The binder covers a patch of a bacterial Cys-tRNA(Pro)/Cys-tRNA(Cys) deacylase where helices and loops present hydrophobic side chains among charged ones. It is an 86-residue helical minibinder that meets this surface mainly through helices 3 and 4.

Target sequence: MKKTNAIRELEIHKIEHIIREYEVDEEHLDAVSVALKTNEDITRVFKTLVLLNEKREMIVACIPGMEKLDLKKLAKLSGNKKLEMLPMKDLFSMTGYIRGGCSPIGIKKKHTVFIHKSALDNKTILVSGGLRGLQIEIEPQKLIDYLKMVVGDIIEDVEVKNIAILN

Starting binder: MLLEVIKKFLELIELVEKETSNKKDAAGLKKAKKNIKSEIDERPADELSKHELNQIVFKYVFEIGNEDIARVLYKLFKKMLKEAEQ

Predicted complex (target, then binder):
């Protein structure tokens, strides 16, 4: 099997990790569907989102697979005025990865990397291994240290006070 | 303990179903409640692990079709599950 940029980087730098494989369903590439297929707790599965700031500089954000990125929180944390999602048509040229296989590891072009703070609530987390059907299980602190990730609160809070039972 | 958590969670789903005016959302909530209950009822009471319950709830809650409702319900379930362990 050809090794991805992500796996190659981890091996070269001797970063402890576990490689996990799963059967690809090309109609359900999202992190929720993957967590169901792999029988993983979705709170440990992190998706990688790629964005551009107002200067067209690349920003990478890792958040739990069931969550939504809060663009305003990330803009504030990263010191940027405005962030927008990288169009899918540009993903491969900017990162070397395709949809459903985008890893935070092994991106060659200049970027800054952010991770939602809940990563540190887990002994290990799962991120894409850089190919559909491939995951990397890794201690979050080791990933943060290696990638020099900025940790913060970057997800949309879903307010539950609109549901009467919470009162 | 786990059975009490799931009973209360099913009651929560039913309450949210009754409070929502969107017919598609209400149908999804009703289906999720039915499917979760069916999977729980197919198991001996002492053979359900925390992880198994989590994955059953996760599966059917995210089949509701409204991501905001699914995220809210799943977060509430995780909170209920954590509180039951304390």
């Amino acid at each position: 099997m050809k090794k991805t940029n992500a796996i190659r980087e981890l091996e070269i730098h001797k970063i402890e990790h576990i490689i996990r494989e799963y059967e690809v369903d090309e109609e359900h590439l999202d992190a929720v569907s993957v967590a169901l297929k792999t029988n993983e707790d979705i709170t440990r599965v992190f998706k990688t989102l790629v964005l551009l700031n107002e200067k067209r500089e690349m920003i990478v954000a890792c958040i739990p697979g069931m969550e939504k990125l809060d663009l305003k929180k990330l803009a504030k944390l990263s010191g940027n005025k405005k962030l927008e999602m990288l169009p899918m048509k540009d993903l491969f040229s900017m990162t070397g990865y395709i949809r459903g296989g985008c890893s935070p590891i092994g991106i060659k072009k200049k970027h800054t990397v952010f991770i939602h703070k809940s990563a540190l609530d887990n002994k290990t987390i799962l991120v894409s291994g850089g190919l559909r059907g491939l995951q990397i299980e890794i201690e979050p602190q080791k990933l943060i240290d290696y990638l020099k990730m900025v940790v913060g609160d970057i997800i949309e809070d879903v307010e539950v006070k609109n549901i009467a039972i919470l009162n | 303990m786990l059975l009490e958590v799931i009973k209360k969670f099913l009651e929560l789903i039913e309450l949210v179903e009754k409070e929502t005016s969107n017919k598609k959302d209400a149908a999804g909530l009703k289906k999720a409640k039915k499917n979760i209950k069916s999977e729980i009822d197919e198991r001996p009471a002492d053979e359900l692990s925390k992880h198994e319950l989590n994955q059953i709830v996760f599966k059917y809650v995210f089949e509701i079709g409204n991501e905001d409702i699914a995220r809210v319900l799943y977060k509430l379930f995780k909170k209920m599950l954590k509180e039951a362990e304390q």

All structures and binding outcomes here come from computation, not experiment. Each round changes the incumbent, the best binder so far, and is judged against it.

## Round 1

Is p.Ser38Ala+p.Val72Leu neutral for predicted binding?

Result: No, it's beneficial, and both changes enter the incumbent. On helix 4, Val72 touches target Val158, while the longer leucine also reaches target Ile163. Position 38, on helix 2, makes no lasting target contact either way. Added hydrophobic contact is the likelier cause, though neither change is tested alone.

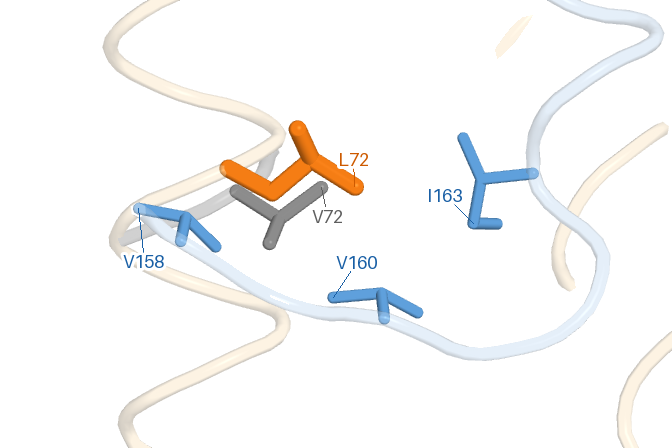
p.Val72Leu near Val158, Val160 and Ile163, with the old side chain gray, the new one orange and target residues blue. These views use one predicted model apiece and draw its polar contacts as dashes; some don't hold up in repeat predictions, and the text doesn't count them.

## Round 2

Does p.Lys59Trp damage predicted binding?

Result: It does, severely. Lys59, on helix 3, lies against target Leu36, but the tryptophan variant cannot be placed reliably on the target. A rigid double ring may not fit where a flexible chain does.

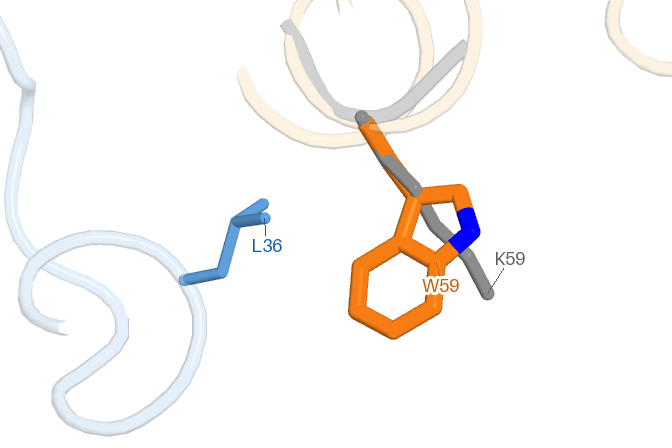
p.Lys59Trp near target Leu36.

## Round 3

Is p.Asp68Val+p.Lys75Met expected to improve, impair or maintain binding?

Result: It likely impairs binding greatly. On helix 4, Asp68 forms a salt bridge with target Lys68, and Lys75 with target Glu67. Valine finds no stable partner, and methionine touches target Met66 instead. Losing the charge pairing probably hurts, but the blame cannot be divided.

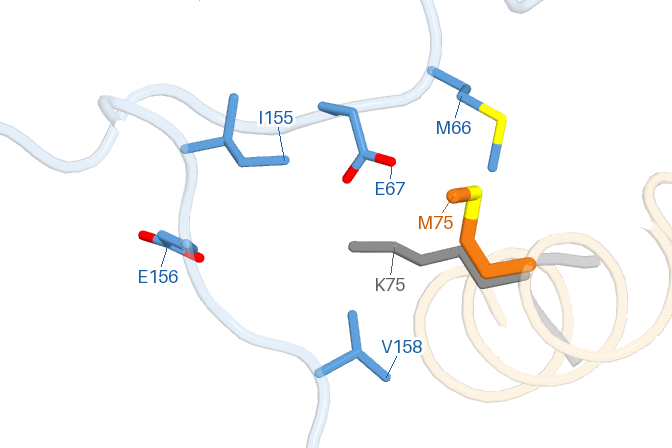
p.Lys75Met near target Met66, Glu67 and Val158.

## Round 4

Does p.Tyr74Ile help or hurt in the model?

Result: It hurts badly. Tyr74, on helix 4, spans target Ile42 and Met66, whereas isoleucine keeps only Met66. Nearby contacts rearrange, with binder Phe58 leaving target Val32 and Ala35. A short side chain branched near the backbone may fit poorly here.

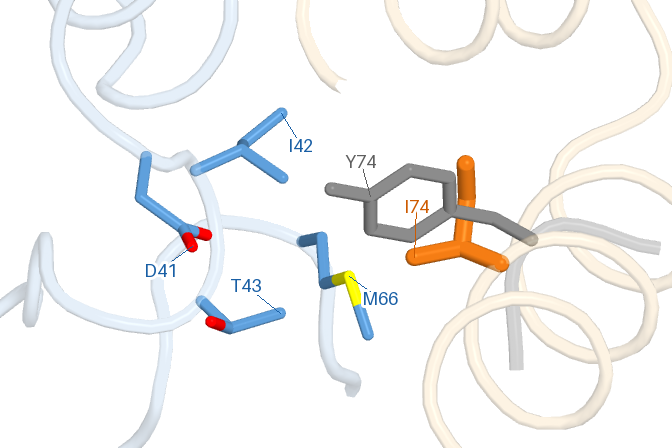
p.Tyr74Ile near target Ile42, Thr43 and Met66.

## Round 5

What is the expected effect of p.Asp68Pro+p.Lys75Glu on binding?

Result: It is expected to diminish binding sharply. No dependable bound arrangement emerges. Both changes remove salt-bridging side chains from helix 4. Proline may also distort the backbone, and glutamate would face the like charge of target Glu67.

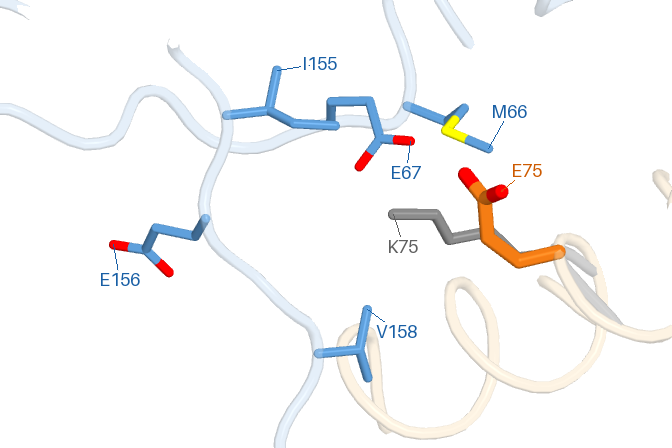
p.Lys75Glu, overlaid on the incumbent's pose, near target Met66, Glu67 and Glu156.

## Round 6

Is p.Phe62Lys neutral for predicted binding?

Result: No, it's strongly detrimental. Phe62, on helix 3, rests against target Val32 and Met66; with lysine, the binder's placement becomes uncertain. Trading a flat ring for a flexible, charged chain probably suits these nonpolar neighbours poorly.

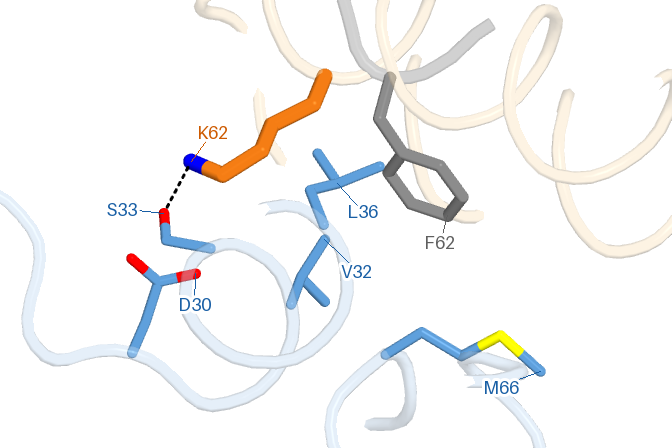
p.Phe62Lys near target Asp30, Val32 and Met66.

## Round 7

Does p.Phe58Leu damage predicted binding?

Result: It doesn't; binding improves, and Leu58 joins the incumbent. This helix 3 position keeps its contacts with target Val32, Leu36 and Ile42, giving up Ala35. Binder Arg71 also loses its unfavorable closeness to the positive charge of target Lys68. The smaller leucine may let the binder settle more comfortably.

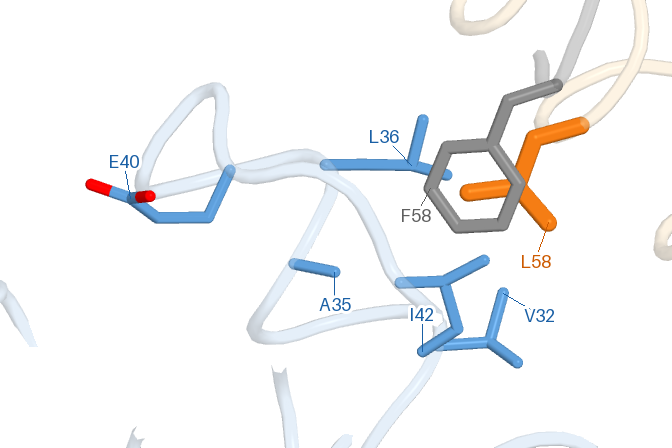
p.Phe58Leu among target Val32, Ala35, Leu36 and Ile42.

## Round 8

Is p.Arg71Trp+p.Leu76Met expected to improve, impair or maintain binding?

Result: It likely impairs binding greatly. Arg71, on helix 4, forms a salt bridge with target Glu67 and a hydrogen bond to the backbone of target Glu156. Tryptophan hydrogen-bonds to Glu67 but loses both original links. Position 76 only grazes the target either way, so losing arginine is the likelier cause.

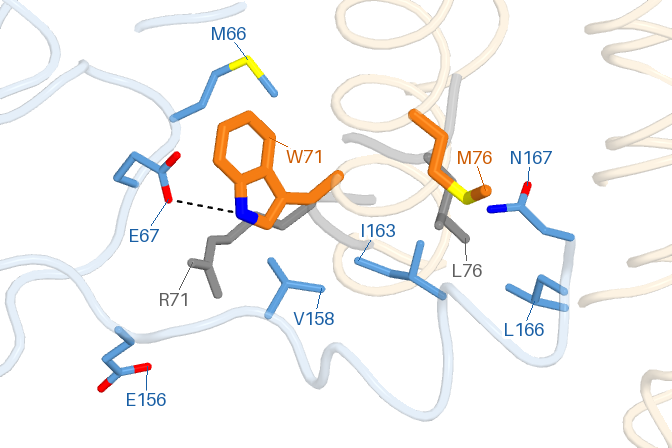
p.Arg71Trp+p.Leu76Met near target Glu67, Glu156, Ile163 and Asn167.

## Round 9

Does p.Tyr74Met help or hurt in the model?

Result: Neither, and the incumbent keeps tyrosine. Like isoleucine, methionine retains target Met66 and loses Ile42, so that loss alone cannot explain round 4. Its longer, unbranched chain may fit more easily, and a contact gained between binder Leu15 and target Ile165 may compensate.

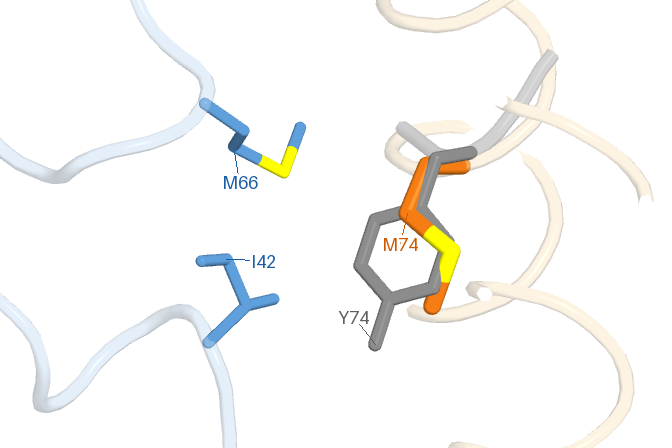
p.Tyr74Met near target Ile42 and Met66.

## Round 10

What is the expected effect of p.Leu12Asn+p.Phe62Leu on binding?

Result: It is expected to diminish binding sharply. On helix 1, polar asparagine loses the contact Leu12 makes with target Ile165. Leu62 keeps target Val32 but not Met66, and binder Lys59 leaves target Leu36. Hydrophobic contact thins at separate sites, so either change could be responsible.

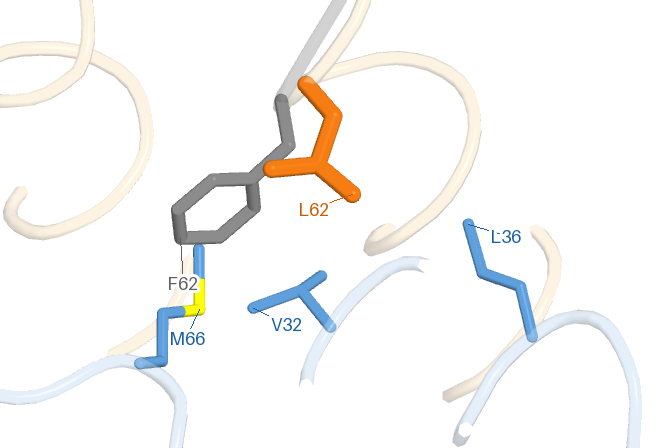
p.Phe62Leu near target Val32, Leu36 and Met66.

## Round 11

Is p.Leu58Ile neutral for predicted binding?

Result: No, it's detrimental. Isoleucine keeps target Leu36 and Ile42 but no longer reaches Val32. The two side chains are isomers, which suggests that the position of the branch matters here, beyond size or hydrophobicity.

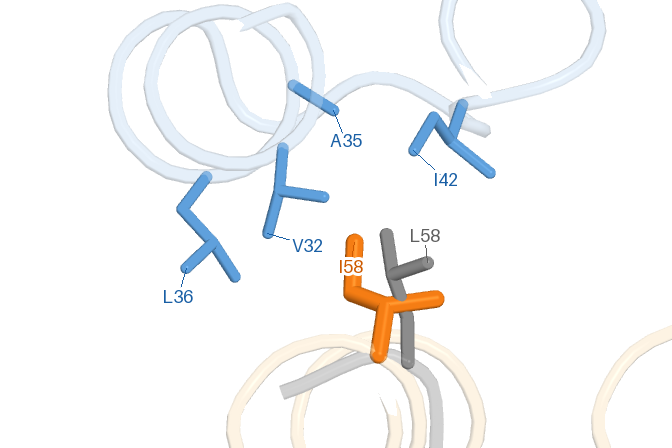
p.Leu58Ile among target Val32, Leu36 and Ile42.

## Round 12

Does p.Lys59Trp+p.Arg71Asn damage predicted binding?

Result: It does, severely. The model finds no trustworthy way to seat the binder. Asparagine is uncharged and probably too short to replace arginine's links to target Glu67 and Glu156. However, Trp59 alone does similar damage in round 2, so little can be concluded about Asn71.

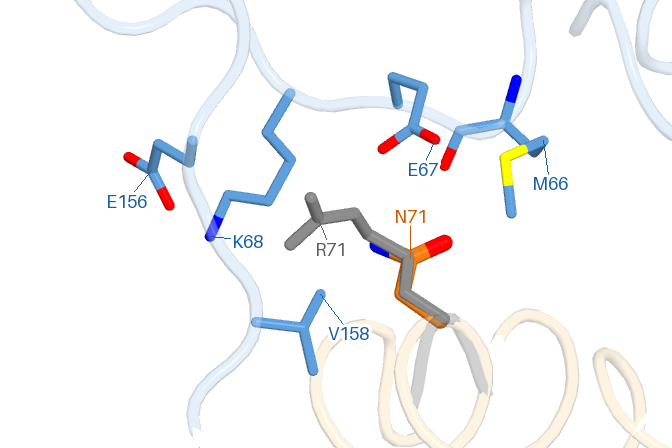
p.Arg71Asn, overlaid on the incumbent's pose, near target Glu67, Lys68 and Glu156.

## Round 13

Is p.Phe62His+p.Lys78Arg expected to improve, impair or maintain binding?

Result: It likely improves binding, and both changes enter the incumbent. His62 keeps a ring against target Val32 and adds a hydrogen bond to target Asp30. It gives up target Met66, which binder Leu58 now touches. On helix 4, Arg78 preserves lysine's salt bridge with target Asp41. A polar ring plausibly suits this border between nonpolar and acidic surface, but neither change is isolated.

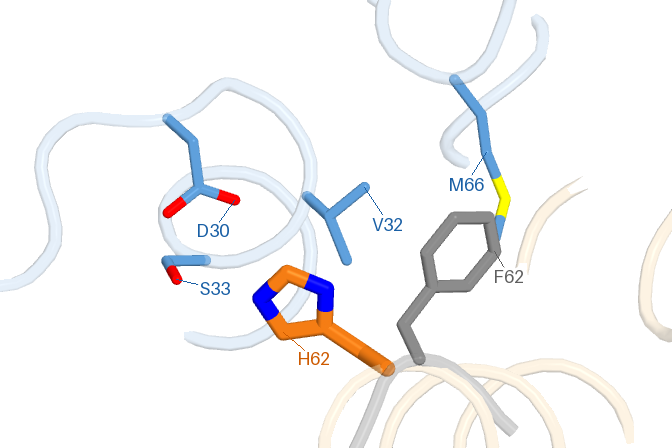
p.Phe62His near target Asp30, Val32 and Met66.

## Round 14

Does p.Leu58Phe+p.Lys75Trp help or hurt in the model?

Result: It hurts badly. Phe58 regains target Ala35, but this reverses the favorable change of round 7. Trp75 lies against target Val158 and Ile163, sacrificing the salt bridge with target Glu67. Binder His51 and Gln55 also lose hydrogen bonds. The added hydrophobic contact apparently cannot repay these losses.

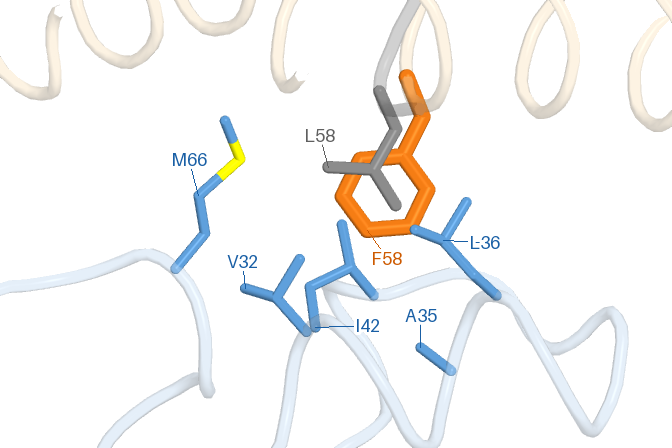
p.Leu58Phe among target Val32, Ala35, Leu36, Ile42 and Met66.

## Round 15

What is the expected effect of p.Leu58Met+p.Asp68Glu on binding?

Result: It is expected to diminish binding. Met58 gains target Ala35 but loses Met66, and binder Gln55 loses its hydrogen bond to the Ala35 backbone. Glu68 keeps the salt bridge with target Lys68. That points tentatively to methionine's fit, although the longer acid could also contribute.

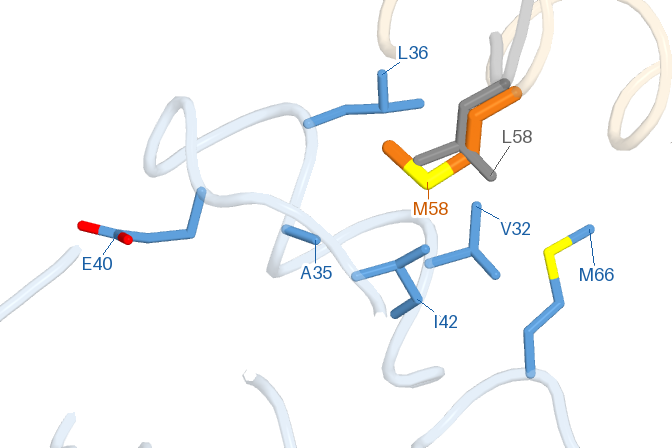
p.Leu58Met among target Val32, Ala35, Leu36, Ile42 and Met66.

## Round 16

Is p.Arg71Lys+p.Leu76Phe neutral for predicted binding?

Result: No, it's detrimental. Lys71 keeps the salt bridge with target Glu67 but loses contact with target Lys68 and Glu156, including the backbone hydrogen bond. Phe76 meets target Leu166, where leucine only brushes Val160. Arginine's broad, hydrogen-bonding tip may matter beyond its charge, though phenylalanine could share the blame.

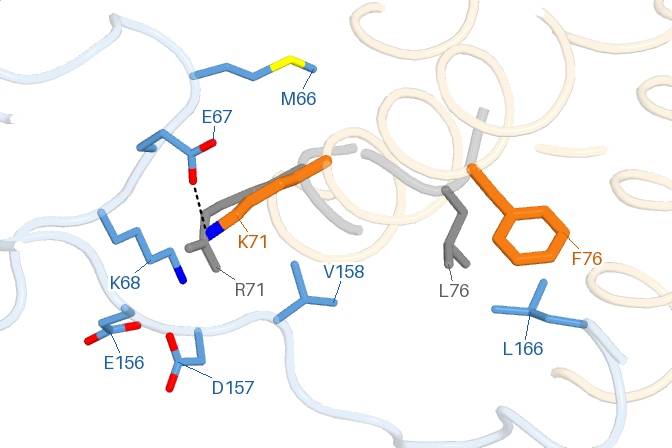
p.Arg71Lys+p.Leu76Phe near target Glu67, Lys68, Glu156 and Leu166.

## What the predictions favor

The best design is the incumbent from round 13, carrying p.Ser38Ala+p.Phe58Leu+p.Phe62His+p.Val72Leu+p.Lys78Arg. It is predicted to bind far better than the starting binder, with a confidently modelled interface.

Final binder: MLLEVIKKFLELIELVEKETSNKKDAAGLKKAKKNIKAEIDERPADELSKHELNQIVLKYVHEIGNEDIARLLYKLFRKMLKEAEQ

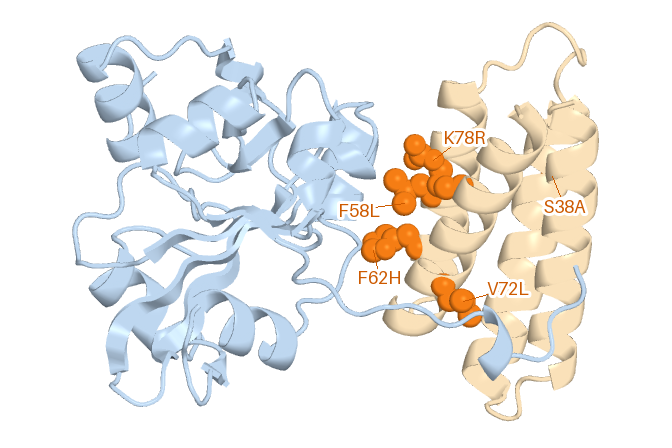
The whole final complex, with the target pale blue, the binder pale orange and side chains that differ from the start as orange spheres.

The predictions favor well-fitted hydrophobic side chains: leucine at binder position 58 against target Val32, Leu36, Ile42 and Met66, and tyrosine or methionine at 74 beside Met66. Binder Leu72 covers target Val158 and Ile163, Leu12 and Leu15 meet target Ile165, and the flexible Lys59 lies along target Leu36.

Around these, they favor complementary polar groups, although the evidence comes mostly from paired changes. Binder Asp68 faces target Lys68, Arg71 and Lys75 face target Glu67, and Arg78 faces target Asp41. Binder His62 hydrogen-bonds to target Asp30, while His51 and Gln55, never varied, bond to the target around Ala35, Asn39 and Glu40.

The predictions argue against tryptophan at binder position 59, lysine at 62, isoleucine at 58 or 74, phenylalanine at 58, and combinations that give up the salt bridges of helix 4.